A nanobody against a TonB C-terminal domain-containing protein

A surface made of helices and loops poses a mixed chemical problem. Its rings and hydrocarbon patches can be covered by nonpolar side chains, but its hydroxyls and backbone amides need new partners once water is displaced. Here that surface belonged to a TonB C-terminal domain-containing protein from Chitinophagaceae, and the binder was a nanobody.

The target sequence, possibly one domain of the protein: MKTFLLSILLLGCLSQVSAQNLSVPAEFPGGENAWSHYLDTSFNRQLIISQSTKKDIERFGRTQRVQYSFGIMQDGSIGIITIEGQVSQSIRNEINRVLRTAPKWTPATVNGSPVVYRKKQVSIFTLE

The starting nanobody: EVQLVESGGGLVQAGGSLRLSCVASGITLGDYNLAWYRQPPGNERDWVATIFGGYATYADSVKGRFTVSRDNAKNTLYLQMNSLEPEDTATYYCWDPRNDIWGQGTLVTVSS

Predicted structure:
Amino acid sequence: MKTFLLSILLLGCLSQVSAQNLSVPAEFPGGENAWSHYLDTSFNRQLIISQSTKKDIERFGRTQRVQYSFGIMQDGSIGIITIEGQVSQSIRNEINRVLRTAPKWTPATVNGSPVVYRKKQVSIFTLE
Amino acid sequence: EVQLVESGGGLVQAGGSLRLSCVASGITLGDYNLAWYRQPPGNERDWVATIFGGYATYADSVKGRFTVSRDNAKNTLYLQMNSLEPEDTATYYCWDPRNDIWGQGTLVTVSS
Repeated sequence: MKTFLLSILLLGCLSQVSAQNLSVPAEFPGGENAWSHYLDTSFNRQLIISQSTKKDIERFGRTQRVQYSFGIMQDGSIGIITIEGQVSQSIRNEINRVLRTAPKWTPATVNGSPVVYRKKQVSIFTLE
Repeated sequence: EVQLVESGGGLVQAGGSLRLSCVASGITLGDYNLAWYRQPPGNERDWVATIFGGYATYADSVKGRFTVSRDNAKNTLYLQMNSLEPEDTATYYCWDPRNDIWGQGTLVTVSS
């Protein structure tokens, strides 16, 4: 029980969402399928490979499964991006670039009013 | 090397239509994400539309009036602009976010 409460506190430090009657999550234009396709086509995976050093591959391995999260702001723009754990610099750069260049989302609402929404994402990258 | 060249800008009356072209070289457009941006005089660049795979998305201000399309045989991205308003006056840019390449831009002026 105590470890669960500590985990909730750590995850909640960037979220100020109050409980409300009616909440609608943020949505990418075209839904989750379009979002997945946007990510798949936007990452420059050849650049990640070319920028990966021998030390990166020794430290992180040939393949990294990366968990990250980002805020979808009230105007649909991308806010704070948080990457879980350590990643190569090229992966960090590409996650930041791809999220910052995304088309605007439809923001989340509570009773029709836009609120910040945090989306979690997992992506898999090859370093060689 | 990747290059993008916009054309088709000009002076048009409000309510009119214009089609912009972005000719790409050094890449094959079929699988690439490309975007249209515009920069109104004295302002920052604003996102207009993005094409990615079989999807296209648009800024709210242009939905229903603007359409992106591509012609893979000509390696060309198009922006069809209908029902133009004076607020659409801007330099329009084509952008390849993967390679961080911008075109030179093409000026669109919409008169009342």

The structures were computed, and the effects on binding, however reasonable they sound, are predictions rather than measurements. Residues are numbered sequentially along each chain, without an antibody numbering scheme.

At the start, the nanobody's CDR2 laid Phe52 and Tyr55 against the target helix carrying Ala34 and His37. From CDR1, Asn33 hydrogen-bonded to target Thr41 and Ser42, while CDR3 reached target Asn44, Arg97 and Thr101. Each mutant was compared with the baseline, meaning the best design up to that point.

The first mutant carried Thr57Val in CDR2, and the modelled interface improved greatly. Threonine had rested against target Pro29 and Pro103. Valine kept the Pro29 contact, and the binder's framework Trp47 joined it there. The exchange replaces a hydroxyl with a methyl at almost constant size, which probably suited the nonpolar proline rings. This became the baseline.

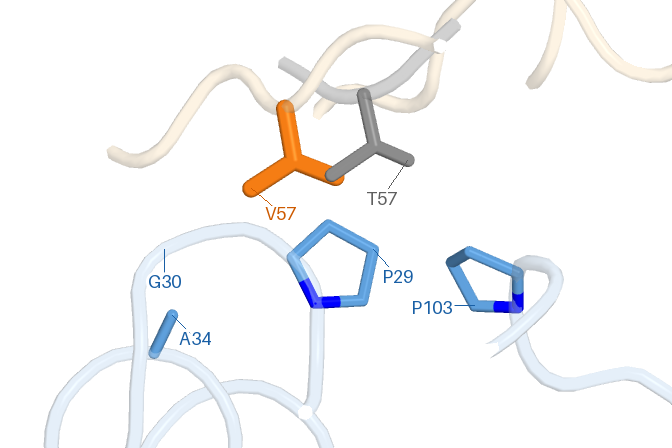
Thr57Val near target Pro29, Gly30, Ala34 and Pro103, with the old side chain gray, the new one orange and the target's residues blue. In every panel, a dashed line is a polar contact in that particular model; the discussion ignores those that don't recur across predictions.

With Phe52Trp, also in CDR2, the modelled interface deteriorated sharply. Phenylalanine had nestled among target Phe28, Ala34, His37 and Tyr38, whereas the mutant could not be placed with confidence. The larger ring may have fitted poorly with its neighbours as they then stood.

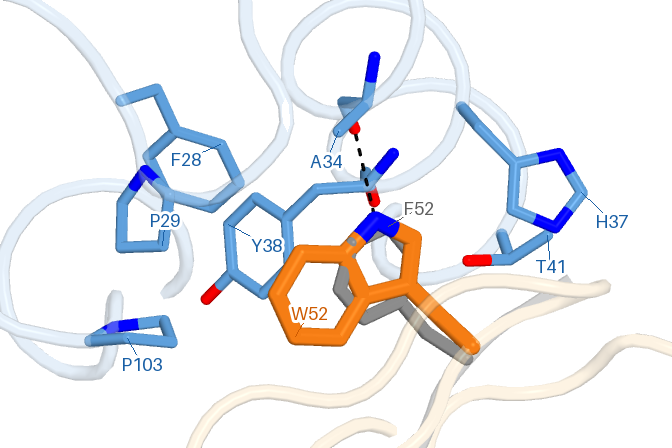
Phe52Trp among target Phe28, Pro29, Ala34, His37, Tyr38, Thr41 and Pro103.

Next, Tyr55Ser in CDR2 came with Trp95Phe and Pro97Val in CDR3, and the deterioration was large. The tyrosine had covered target Asn33, Ala34 and His37, and the other two residues had touched target Thr101. No dependable binding arrangement emerged. Shrinking two aromatic side chains may have cost packing, though no single mutation could be blamed.

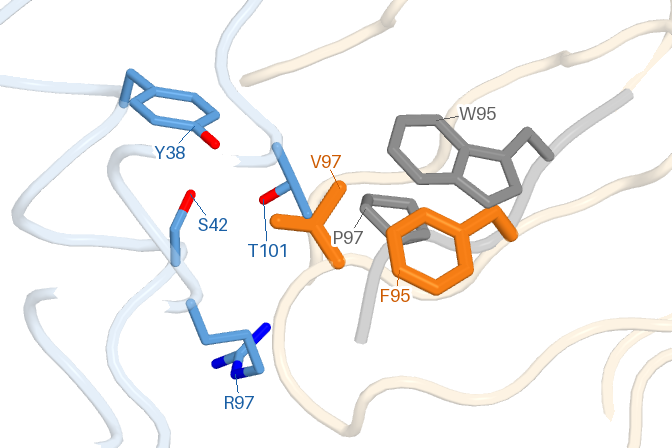
Pro97Val and Trp95Phe with target Tyr38, Ser42, Arg97 and Thr101.

Gly53Tyr, in CDR2, made the modelled interface much worse. Glycine had only grazed target His37 and Thr41, and the tyrosine mutant had no reliable position on the target. A ring there both takes up space and restricts the backbone, and this version of the loop may not have accommodated it.

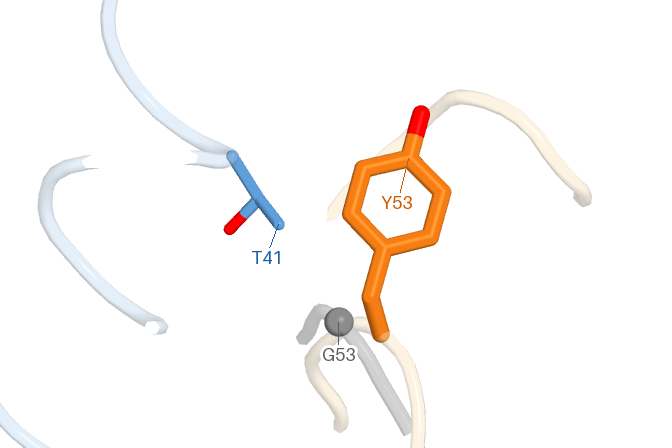
Gly53Tyr laid onto the earlier design's pose, beside target Thr41.

When Leu34Met was introduced in CDR1, the modelled interface improved. Neither leucine nor methionine touched the target consistently, so the contacts did not explain the gain. An indirect effect on the neighbouring binder Asn33 is conceivable. Met34 was carried forward alongside Val57.

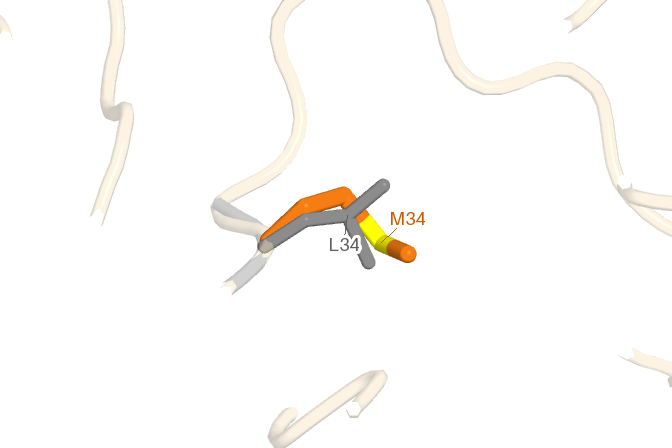
Leu34Met, with no target residue close enough to be drawn.

Phe52Leu together with Arg98Ala in CDR3 brought a steep deterioration. The ring at 52 had sat against target Phe28, Ala34, His37 and Tyr38, and the arginine had packed against and hydrogen-bonded to target Asn44. The mutant's placement was uncertain, and either substitution might have been responsible.

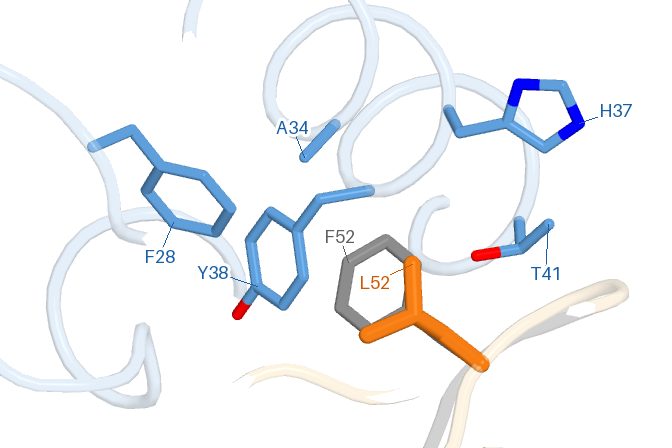
Phe52Leu laid onto the earlier design's pose, among target Phe28, Ala34, His37, Tyr38 and Thr41.

The next mutant combined Phe52Trp, Gly53Tyr and Pro97Val, and the modelled interface improved. Trp52 kept the phenylalanine's partners and added a hydrogen bond to the backbone of target Ala34, something an indole NH can offer and a phenyl ring cannot. Tyr53 lay against target His37. Val97 gave up proline's contact with target Thr101 but made a backbone hydrogen bond to target Arg97.

Elsewhere, binder Tyr32 met target Thr41, and binder Asn33 gained a hydrogen bond to target Tyr38 and a backbone-to-backbone bond with Thr41. Framework Trp47 left both target prolines. Each of these mutations had earlier appeared in a much poorer mutant, so their value apparently depended on one another, or on the newly present Met34. All three entered the baseline.

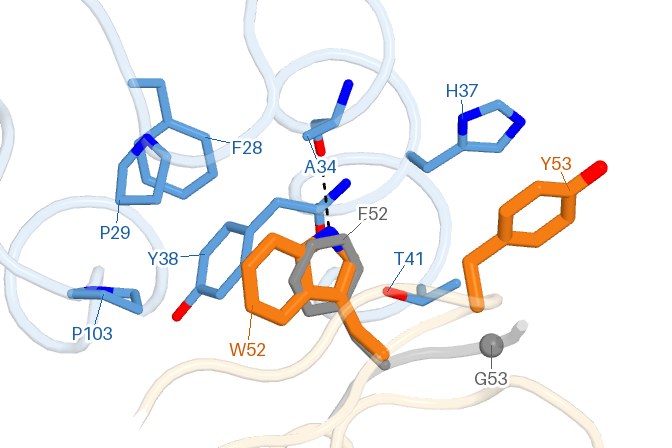
Phe52Trp and Gly53Tyr with target Phe28, Pro29, Ala34, His37, Tyr38, Thr41 and Pro103.

Thr50Tyr and Val57Asn in CDR2, combined with Arg98Phe, caused the modelled interface to deteriorate heavily. Thr50 had only brushed target Pro103, but Val57 had packed against Pro29 and Pro103. Arg98 had stretched along target Ser42, Phe43 and Asn44, with backbone hydrogen bonds to Asn44 and target Arg97. The mutant found no convincing pose. An amide beside the prolines and a phenyl ring on the polar stretch were both plausible liabilities.

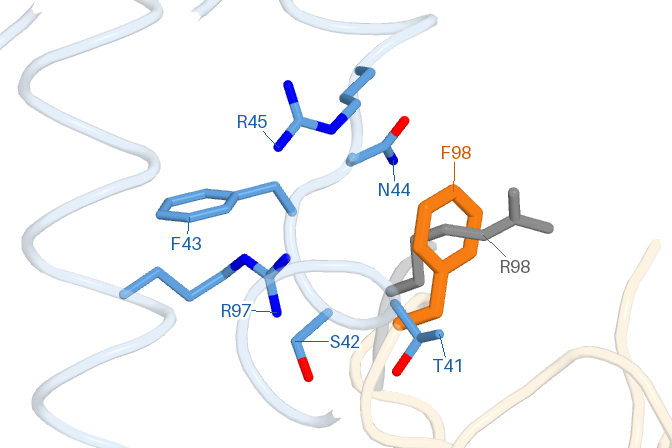
Arg98Phe near target Thr41, Ser42, Phe43, Asn44, Arg45 and Arg97.

A large deterioration followed Tyr32His in CDR1, made with Val57Ser and Arg98Gln. The nanobody shifted on the target. His32 lost the tyrosine's steady contact with target Thr41, Ser57 scarcely reached target Pro103, and Gln98 rested on Thr41 instead of the stretch from Ser42 to Asn44. Binder Asn33 also lost its bond to target Tyr38. With several contacts weakened at once, the causes could not be separated.

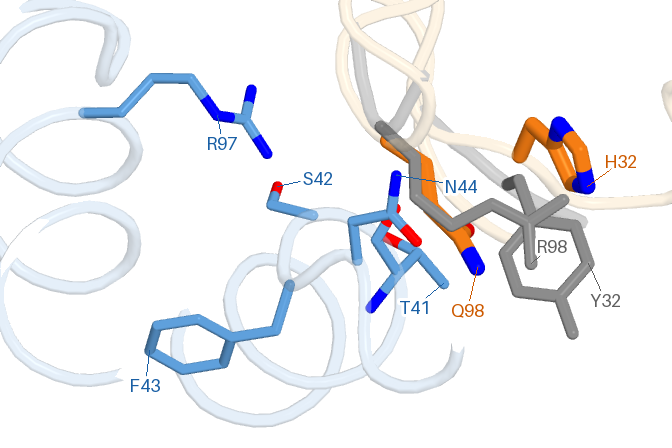
Arg98Gln and Tyr32His with target Thr41, Ser42, Phe43, Asn44 and Arg97.

Asp31Thr changed CDR1 alone, and the modelled interface deteriorated greatly. Both residues merely skimmed target Thr41. Farther away, binder Trp47 regained target Pro103, but binder Asn33 lost its bond to target Tyr38, and binder Tyr55 parted from the target's own Asn33. The aspartate may have helped to shape the loop, although its direct contacts offered no explanation.

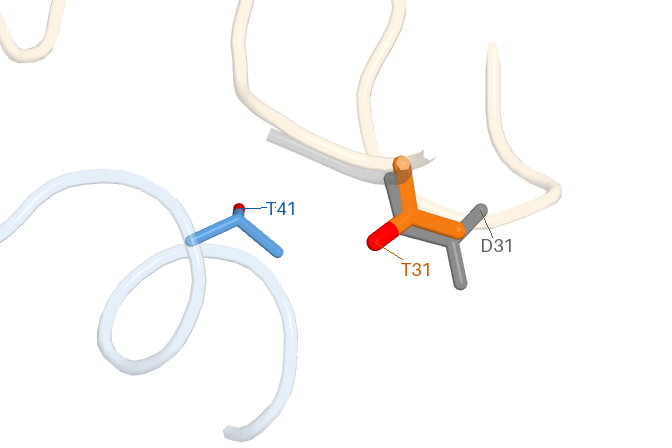
Asp31Thr beside target Thr41.

Under Arg98Leu, the modelled interface again became far poorer. The arginine had run along target Ser42 to Asn44, and the leucine mutant could not be docked reliably. Leucine is shorter, branched and has no side-chain hydrogen-bond donor, so this polar stretch probably needed arginine's reach, its polarity or both.

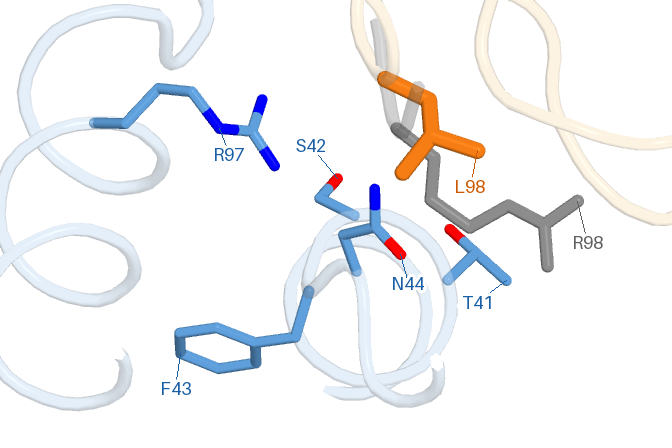
Arg98Leu with target Thr41, Ser42, Phe43, Asn44 and Arg97.

Tyr32Phe, Asn33Phe and Tyr53Leu together produced a severe deterioration. The two tyrosines had touched target Thr41 and His37, respectively, while binder Asn33 had hydrogen-bonded to target Tyr38, Thr41 and Ser42. No trustworthy pose remained. Replacing that small amide with a bulky nonpolar ring was a likely cause, though it was not tested separately.

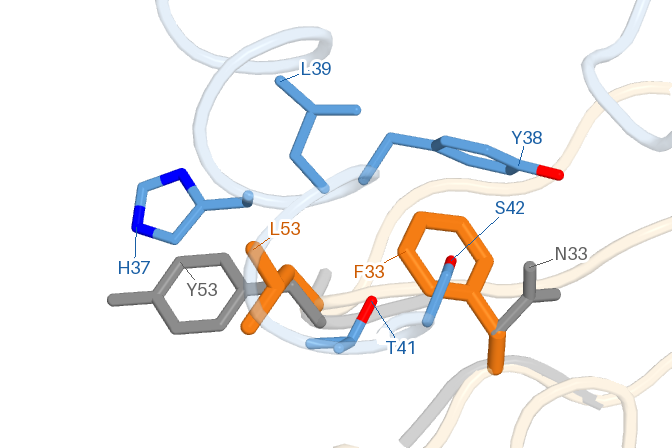
Asn33Phe and Tyr53Leu laid onto the earlier design's pose, near target His37, Tyr38, Leu39, Thr41 and Ser42.

After Tyr32Glu, the modelled interface deteriorated by a wide margin. Tyrosine had leaned on target Thr41, and the glutamate mutant's position was unresolved. A negative charge next to binder Asp31, and close to a helix bearing target Asp40, may have been unwelcome.

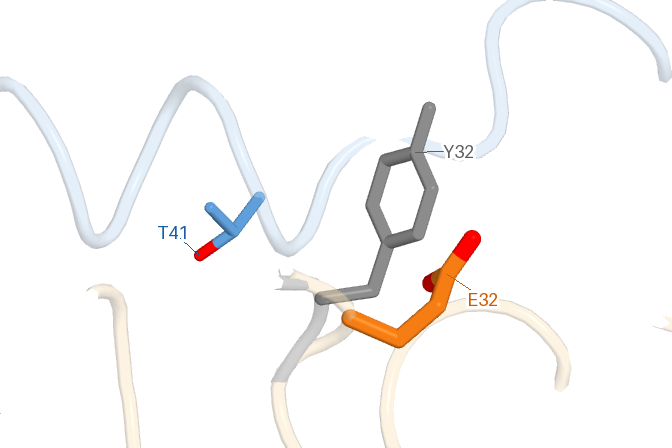
Tyr32Glu laid onto the earlier design's pose, beside target Thr41.

In CDR3, Val97Ile paired with Arg98Gly left the modelled interface greatly deteriorated. Both original residues had made backbone hydrogen bonds to target Arg97, and the arginine had also covered target Ser42 to Asn44. The mutant had no well-defined placement. Glycine removes that side chain and loosens the loop, which could have been enough, so isoleucine's own effect stayed unknown.

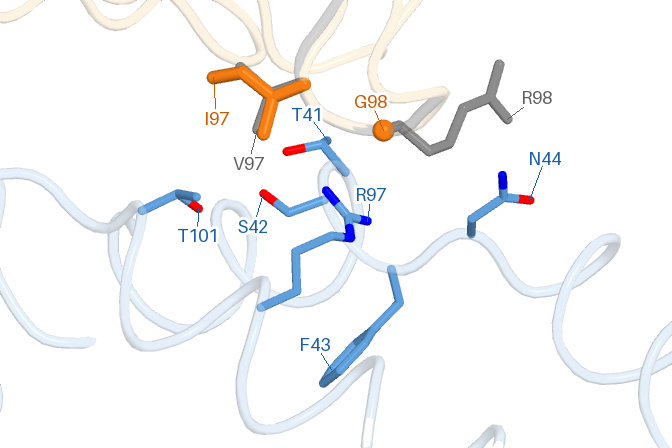
Arg98Gly and Val97Ile laid onto the earlier design's pose, with target Thr41, Ser42, Phe43, Asn44, Arg97 and Thr101.

The binder mutation Asn33Gly gave a large deterioration by itself. Asparagine had packed against and hydrogen-bonded to target Tyr38, Thr41 and Ser42, whereas glycine kept only a faint contact with Thr41. Binder Arg98 also lost its packing against target Phe43 and its backbone bond to Asn44. The amide seemed to secure this end of the helix and thereby help position CDR3.

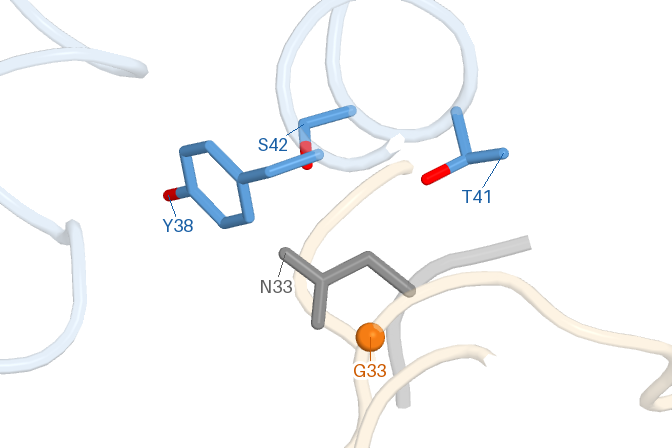
Asn33Gly near target Tyr38, Thr41 and Ser42.

For Tyr55Leu, the modelled interface deteriorated substantially. The tyrosine had spread over target Gly30, Asn33, Ala34 and His37, and without it the nanobody could not be confidently located. Hydrophobicity alone did not appear sufficient. A broad, flat ring probably covers this surface better than leucine or the serine tried earlier.

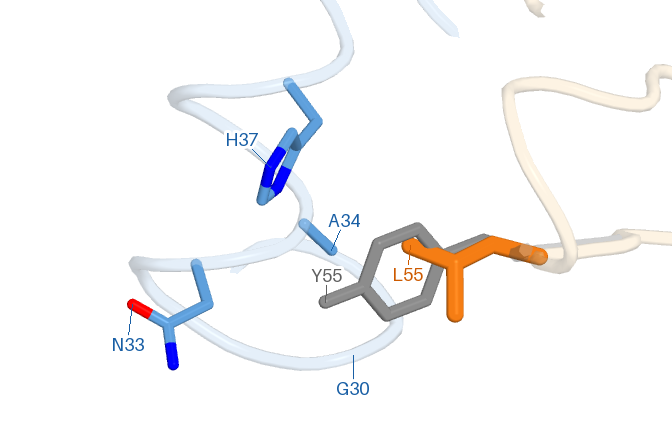
Tyr55Leu laid onto the earlier design's pose, with target Gly30, Asn33, Ala34 and His37.

Tyr32Asn was then combined with Tyr53Phe, and the modelled interface improved. Phe53 stayed against target His37, suggesting that this contact needed no hydroxyl. Asn32 only lightly touched target Thr41, so the tyrosine's packing there was apparently dispensable. In CDR3, Val97 gained contact with target Thr101, and Arg98 formed hydrogen bonds to the backbone of target Asp40 and Thr41. Arg98 lost its packing against target Phe43, and binder Asn99 its bond to target Asn44. The new arginine bonds may explain the gain, but neither mutation could be credited alone. Both were kept.

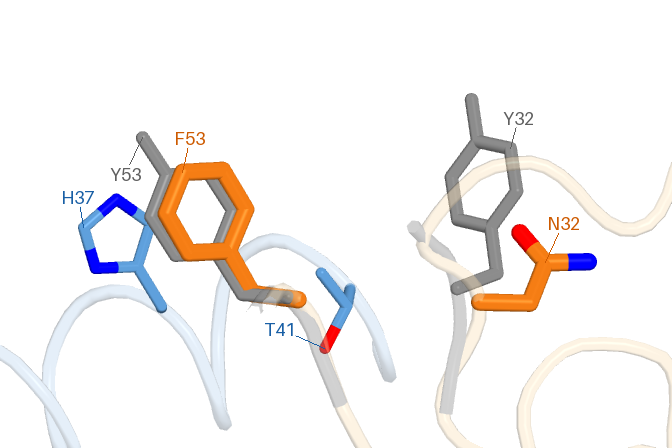
Tyr53Phe and Tyr32Asn with target His37 and Thr41.

With Thr50Gln, the modelled interface was essentially unchanged. Threonine had hardly reached target Tyr38, while the longer glutamine hydrogen-bonded to it and to the backbone of target Thr101. Binder Trp52 gained packing against target Pro103 but lost it against Ala34. The new bonds may only have repaid the cost of removing water from the amide. The baseline retained Thr50.

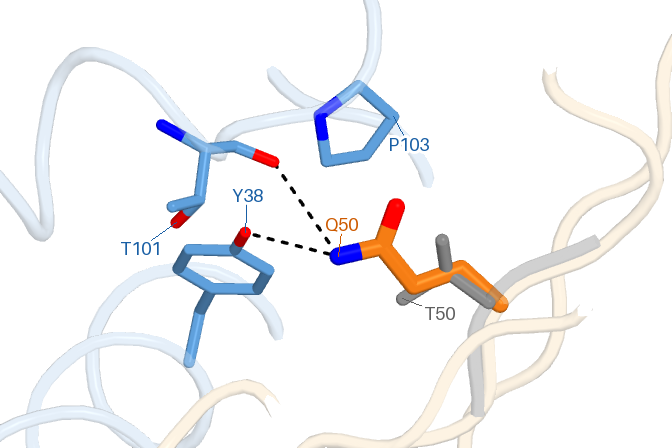
Thr50Gln near target Tyr38, Thr101 and Pro103.

The best design overall therefore carried Tyr32Asn, Leu34Met, Phe52Trp, Gly53Phe, Thr57Val and Pro97Val. Its modelled interface was confidently placed and greatly improved over the start.

Its sequence: EVQLVESGGGLVQAGGSLRLSCVASGITLGDNNMAWYRQPPGNERDWVATIWFGYAVYADSVKGRFTVSRDNAKNTLYLQMNSLEPEDTATYYCWDVRNDIWGQGTLVTVSS

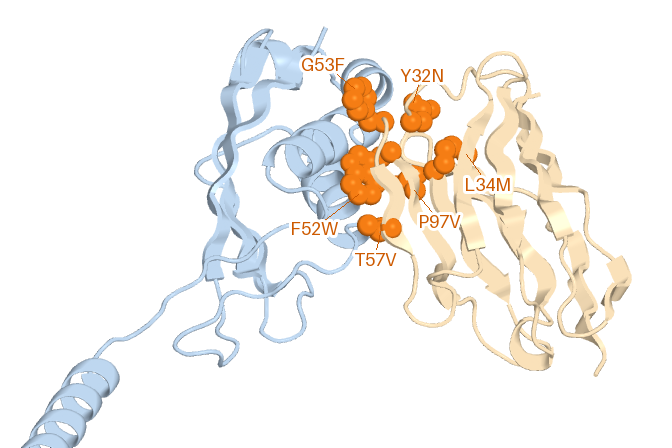
The whole final complex, with the target pale blue, the binder pale orange and the side chains that differ from the start as orange spheres.

For this target, the predictions favor an aromatic and nonpolar CDR2. Binder Trp52 sat among target Phe28, Ala34, His37 and Tyr38, with Phe53 against His37 and Tyr55 across the same helix. The bulky residues at 52 and 53 paid off only in combination, in a design that also had Met34 and Val97. At 57, a small nonpolar valine suited target Pro29 and Pro103, while binder Trp95 and Val97 covered target Thr101.

Around the end of that helix, the predictions favor polar partners: the binder's Asn33 for target Tyr38, Thr41 and Ser42, and its long Arg98 for the backbone of target Asp40, Thr41 and Phe43. They argue against replacing either residue, removing the ring at 55, making 57 polar or putting a negative charge at 32. They also favor keeping binder Asp31 and Met34, which mattered despite little or no target contact, whereas extra hydrogen bonds from position 50 brought no predicted advantage.